Nanobody variants against a Rhizobium Asp23/Gls24 protein

The target is an Asp23/Gls24 family envelope stress response protein from Rhizobium.

Target sequence: MTITAETSSVPGFVAELVRAANEVDRLTAGEIESLLLRAMTPVRDLREQAGIPGSGTERDAIVRLDVAAKGVVRFSHANVSAILREAADMVRTLRIVVDSGTVVSLKSSGSSSSDRS

Starting nanobody, numbered sequentially rather than by an antibody scheme: EVQLVESGGGVVQPGGSLRLSCAASGFTFSDYGMYWYRQAAGIERELIASISIEGYPLYVDSVKGRFTISRDNSENTMYLQMNSLRAEDTGLYYCAAKLDEDDSDVTYWGQGTLVTVSS

Structure prediction before any mutation:
């Protein structure tokens, strides 16, 4: 499997993580490490878009992805599959929050969001 | 000042059990995930288990099913229950916290507690 940099598509990356979790036996430790490290970016970016920068839950998830990536060779394939699914779920959940309209409503008002009283 | 203090190490026979504690102070414990690392002689310090701020554990394969990580936010303490201990579990056990300080990540370590599994 050729890993290509199509990181601008969140649904595409979620699908890539799920597919990797299903086919973990066909991945090298380096490919798994790369996927886990790559997942940190959309988690960080979506968290900022959702308006919760500095949230302990999402920051903790980013740190846990980094720690897992650096130790991936010591995890069984079943364990790696679970970690990849967790990353996919997190990205998906953050996307749903961004798309829910709560953050979009606050930010889509642009400079006039303070007009509401 | 951030402080992490491990306790509960000791000498135990194969198949035995130990419970380690990590008492934390100097930061808001409930805001951070916590980590257990192990260092055997001649080997670099390596992750063995972690626990998220929500209490979700992660284990390396060599300890999964034998070790249980937990936390008590009211006591600022993390625990590691170690069952079915083996000689390969011998080493220094460190707790760690990875804090976000002024736009950089800083890892704080305890002094370690020694676990010796010998027949």

Structures and binding changes alike are computed, not measured, and reflect how a model rates each variant's interface.

1. What does Y56S, in the binder's CDR2, do to the starting design? Prediction: It ranks better. The tyrosine only grazes target R64, and the serine does the same, so the contacts do not explain the gain. Y56S is carried forward in the running best.

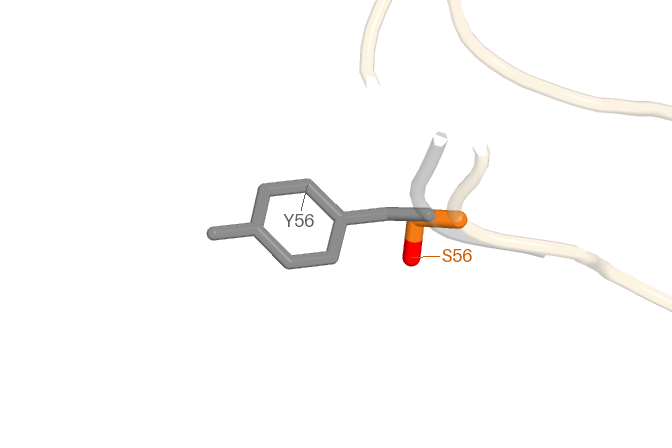
Close-up of Y56S, with the old side chain in gray and the new one in orange; target residues, blue when shown, are too distant to be drawn. These views use one predicted model apiece and draw its polar contacts as dashes; some don't hold up in repeat predictions, and the text doesn't count them.

2. What happens when D102A removes a negative charge from CDR3? Prediction: Binding is expected to be weaker than for the running best. Neither side chain makes a lasting contact with the target, leaving the cause unclear, though aspartate might help shape the loop. D102 stays.

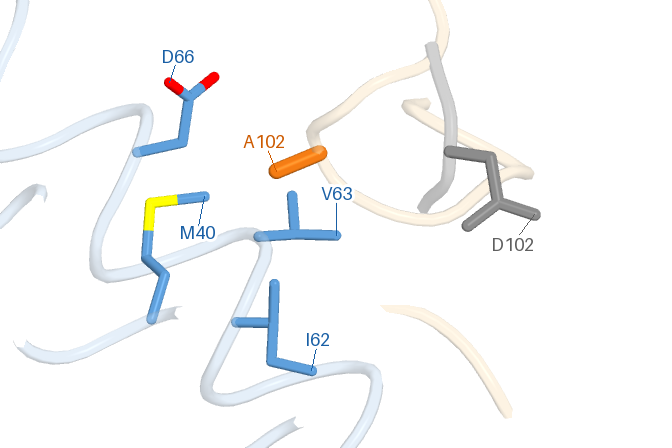
D102A with target M40, I62, V63 and D66, the old binder superimposed on the new pose.

3. How does I53S, in CDR2, fare? Prediction: It ranks far worse. The isoleucine rests against G56 and D60 in a helical part of the target and has a backbone hydrogen bond to D60. With serine, the model cannot place the binder reliably. This patch probably favors a nonpolar side chain large enough to cover the surface that glycine leaves open.

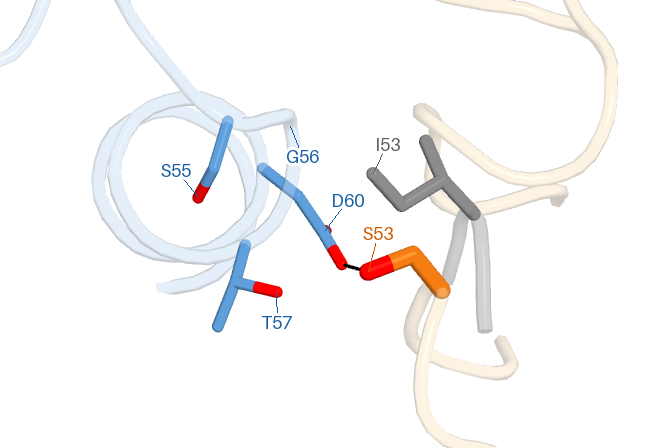
I53S with target S55, G56, T57 and D60.

4. What about S52T, one position earlier in CDR2? Prediction: The variant is far inferior by the score. Binder S52 lies against target R64, whereas the threonine variant has no dependable binding mode. Threonine keeps the hydroxyl and adds only a methyl group, which suggests very little spare room.

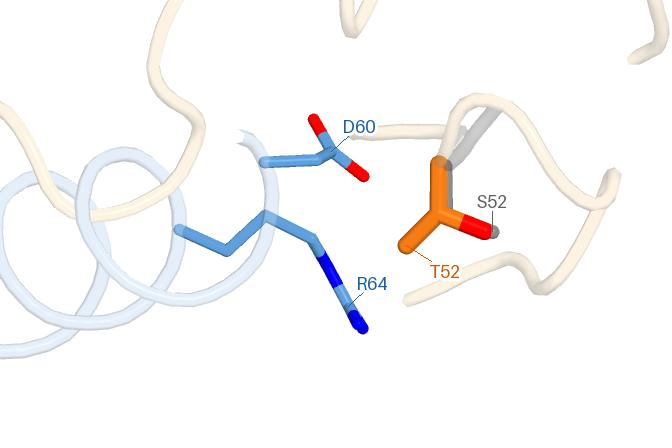
S52T overlaid on the earlier design's pose, with target D60 and R64.

5. How does S52R compare with the running best? Prediction: It is expected to hurt greatly. The serine's fit against target R64 gives way to an uncertain complex. A long arginine would plausibly crowd the site, and it also brings a positive charge toward another. The binder keeps S52.

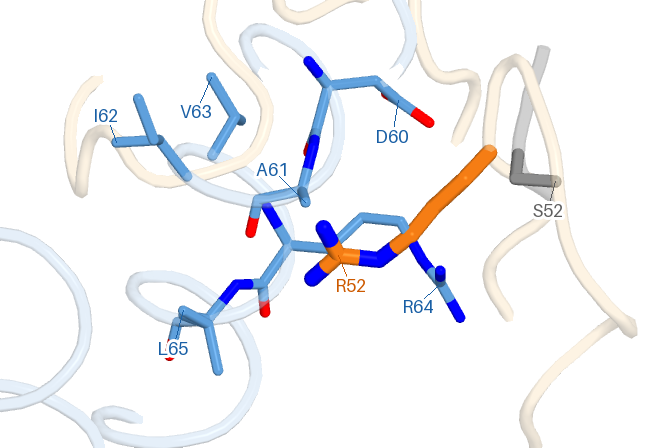
S52R overlaid on the earlier design's pose, with target residues D60 through L65.

6. What does L99R do in CDR3? Prediction: Modelled binding is stronger. The leucine has no consistent partner, while the arginine lies against target R59 despite their like charges. Arginines can stack their flat ends, which may offset the repulsion. Elsewhere, binder D100 gains a salt bridge to target R44, binder D102 gains a backbone hydrogen bond to the same residue, and binder D61 bonds to the backbone of target S76. The backbone hydrogen bonds from binder D31 to target R59 and from binder L47 to target R74 disappear, as does the salt bridge from binder E101 to target R47. The benefit may therefore come from the wider rearrangement. L99R joins Y56S in the running best.

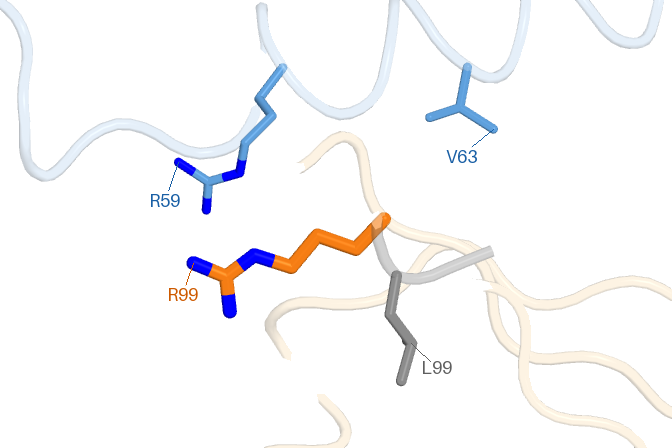
L99R with target R59 and V63.

7. What follows from S104T, further along CDR3? Prediction: The variant ranks far worse. The serine has no persistent contact with the target, yet with threonine the binder's placement becomes unreliable. No direct contact accounts for this, although a branched side chain could alter the loop's shape. S104 is retained.

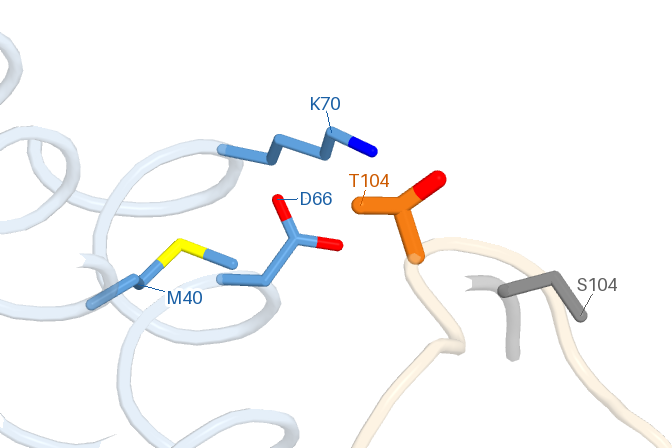
S104T superimposed on the earlier design's pose, with target M40, D66 and K70.

8. How does the binder respond to S50E, in CDR2? Prediction: Computed binding is far weaker. The serine forms a hydrogen bond with target R64, and the glutamate variant yields no convincing complex. Glutamate can pair with arginine in principle, but it may be too long for a site that serine already reaches.

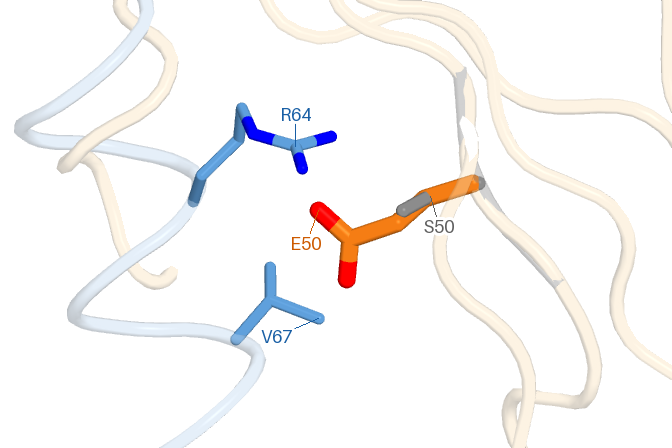
S50E superimposed on the earlier design's pose, with target R64 and V67.

9. What is the effect of G33K, in CDR1? Prediction: It is expected to hurt badly. The glycine just brushes target D60, and with lysine the model finds no trustworthy arrangement. A nearby opposite charge is evidently not enough, perhaps because there is no space for a long side chain. G33 remains.

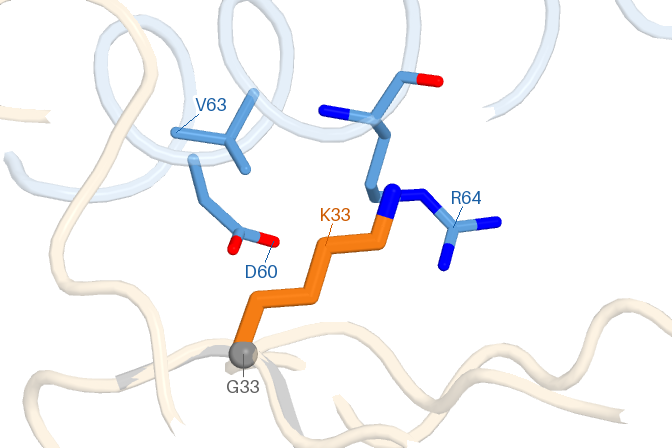
G33K placed on the earlier design's pose, with target D60, V63 and R64.

10. How does S52R fare now that the running best carries L99R? Prediction: It again ranks far worse. The serine still sits against target R64, and arginine again leaves the docking uncertain. The CDR3 mutation does not appear to relieve the crowding inferred at this CDR2 position.

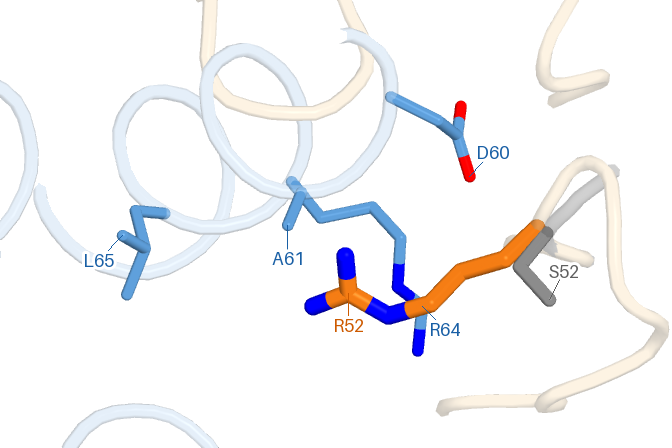
S52R placed on the earlier design's pose, with target D60, A61, R64 and L65.

11. And S52T, on that same running best? Prediction: By the score, it is far inferior. Where serine nestles against target R64, threonine gives no reliable complex. The same result with and without L99R supports the idea of a tight local size limit.

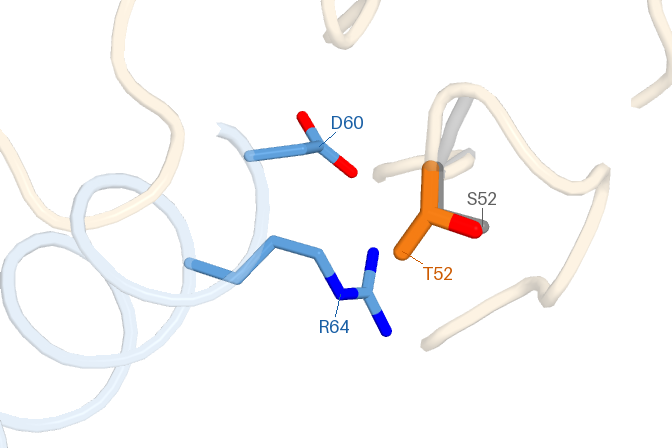
S52T placed on the earlier design's pose, with target D60 and R64.

12. What comes of D105I, in CDR3? Prediction: It is expected to help. The aspartate sits near the equally negative target D66, whereas isoleucine fits against target V63 and D66. Trading repulsion for nonpolar contact is a likely reason for the gain, though this variant cannot separate the two effects. Binder Y35 also comes to rest on target V63. At target R44, binder D103 gains a salt bridge while binder D102 loses its backbone hydrogen bond. The running best now carries Y56S, L99R and D105I.

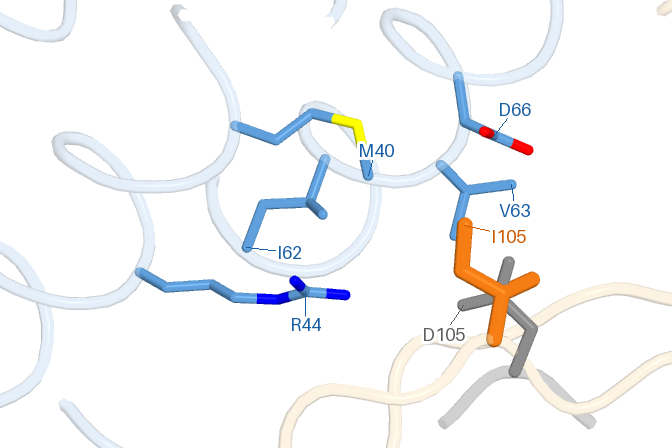
D105I with target M40, R44, I62, V63 and D66.

13. Where does D103Q, also in CDR3, rank? Prediction: It is about level with the running best. The aspartate lies against target R44 with both a salt bridge and a backbone hydrogen bond, while glutamine only skims target R44 and E48. Those bonds seem dispensable, possibly because binder D100 also pairs with target R44. The mutation is not carried forward.

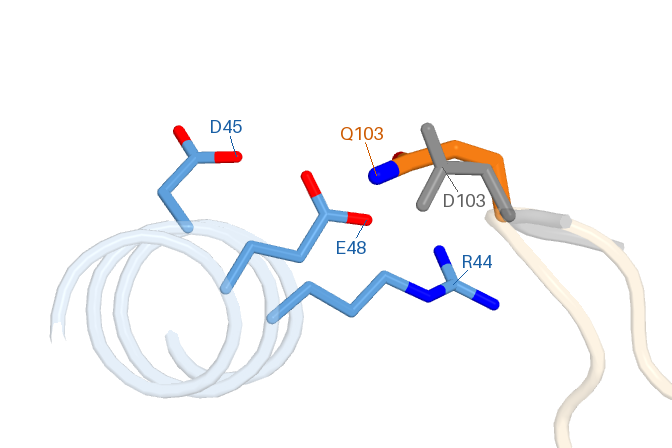
D103Q with target R44, D45 and E48.

14. What if S52D puts an acid into CDR2? Prediction: Expected binding is much weaker. The serine's contact with target R64 is replaced by an unsettled binding mode, even though aspartate complements that residue's charge. Neutral, positive and negative replacements all fare poorly here and all are larger than serine, so size is the simplest shared explanation.

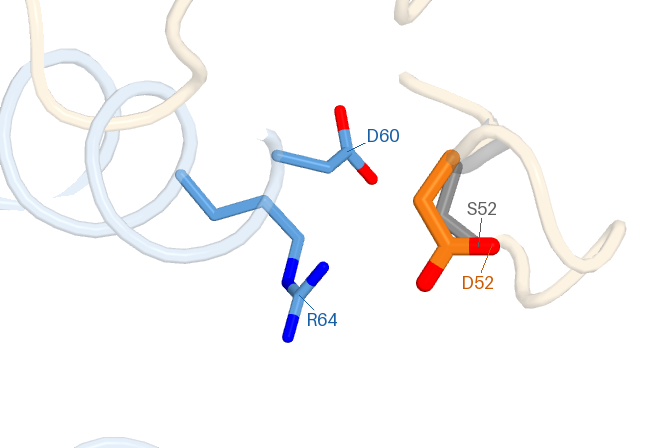
S52D overlaid on the earlier design's pose, with target D60 and R64.

15. How does R99F, in CDR3, compare? Prediction: It is inferior by the score. The arginine leans on target R59, while phenylalanine makes only glancing contact with target V63. Binder G33 gains a backbone hydrogen bond to target D60, but binder E46 no longer presses against target R74, and binder E54 loses its hydrogen bond to target T57. Both leucine and phenylalanine rank below arginine, suggesting that nonpolar bulk cannot replace its reach and polar tip. R99 stays.

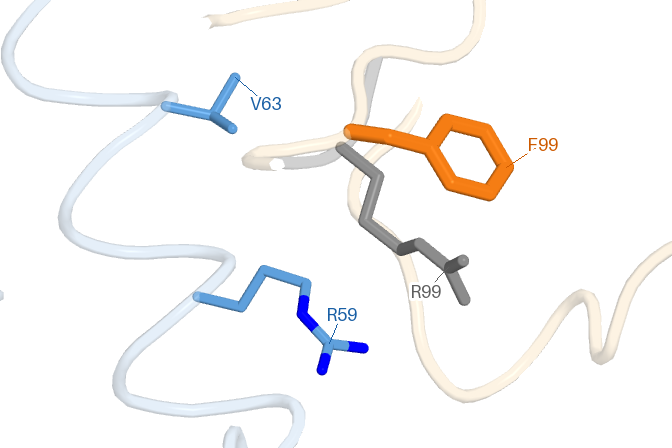
R99F with target R59 and V63.

16. What does I53N do in CDR2? Prediction: It ranks far worse. Asparagine still sits against target G56 and D60, and binder E54 gains close contact with target T57, but the backbone hydrogen bond from position 53 to target D60 is gone. Taken with I53S, this suggests that the site needs isoleucine's shape or nonpolar character, and that mere contact is insufficient.

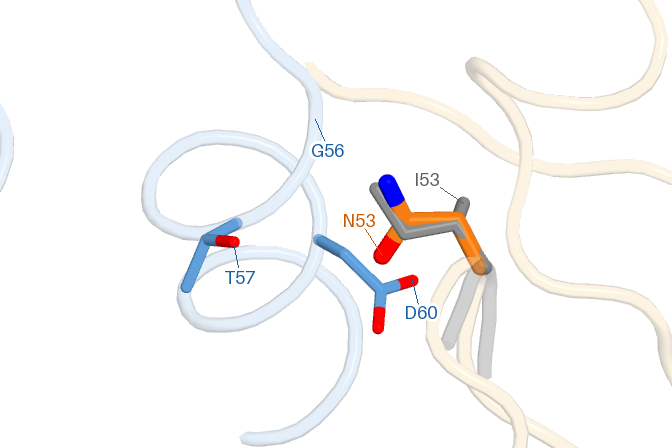
I53N with target G56, T57 and D60.

17. What is the outcome of L58D, in CDR2? Prediction: Modelled binding is far weaker. The leucine meets F75 in a target loop, and the aspartate variant cannot be positioned with confidence. A short, charged side chain is probably a poor partner for that aromatic ring. L58 is kept.

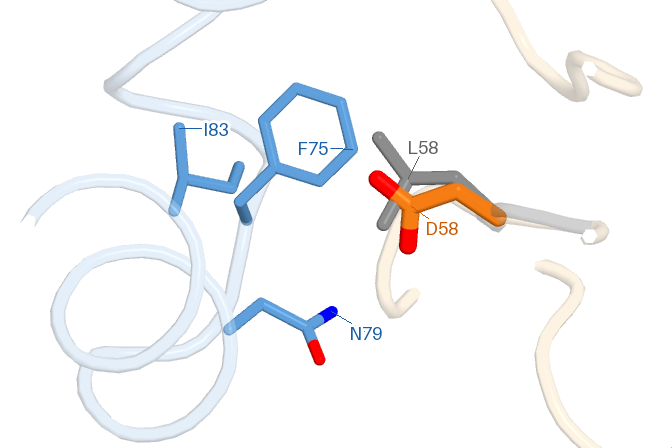
L58D overlaid on the earlier design's pose, with target F75, N79 and I83.

The best design overall is variant 12, which combines Y56S, L99R and D105I. It ranks far better than the start, and its interface is predicted with moderate confidence.

Final sequence: EVQLVESGGGVVQPGGSLRLSCAASGFTFSDYGMYWYRQAAGIERELIASISIEGSPLYVDSVKGRFTISRDNSENTMYLQMNSLRAEDTGLYYCAAKRDEDDSIVTYWGQGTLVTVSS

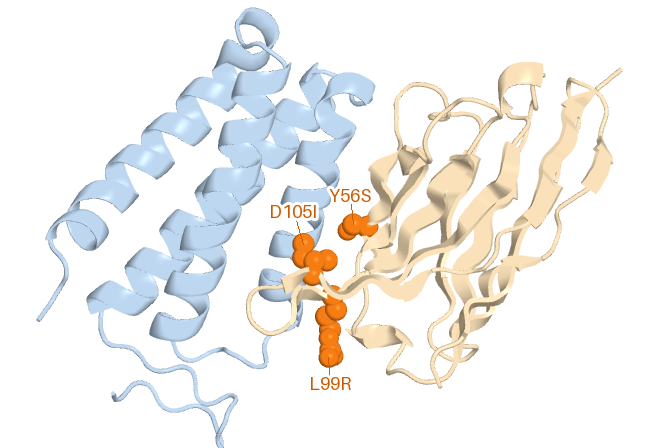
The whole final complex, with the target in pale blue, the binder in pale orange and the side chains that differ from the start as orange spheres.

What does this target want from a binder? The predictions favor nonpolar cover on three patches. Binder I53 lies over target G56 and D60. Binder Y35 and the long side chain of K98 cover the helical V63 and V67 of the target, with binder I105 joining at V63 and binder L47 at V67. Binder L47, L58 and V60 gather around target F75. Of these binder positions, only 53, 58 and 105 are probed by mutation.

Polar contacts complete the modelled interface. Framework residues E46 and D61 engage the target loop around R74 to S76, and binder E54 bonds to target T57. Binder D100 and D103 pair with target R44, although glutamine serves about as well at 103. Arginine is the preferred residue of those tried at binder position 99, and serine is favored over tyrosine at 56.

The predictions argue against polar replacements for binder I53, an acid at 58, and an acid at 105 beside target D66. They also favor keeping binder D102 and S104, for reasons the contacts leave open. Binder G33, S50 and S52 are best left small, even where a larger side chain would offer a charge opposite to the target's.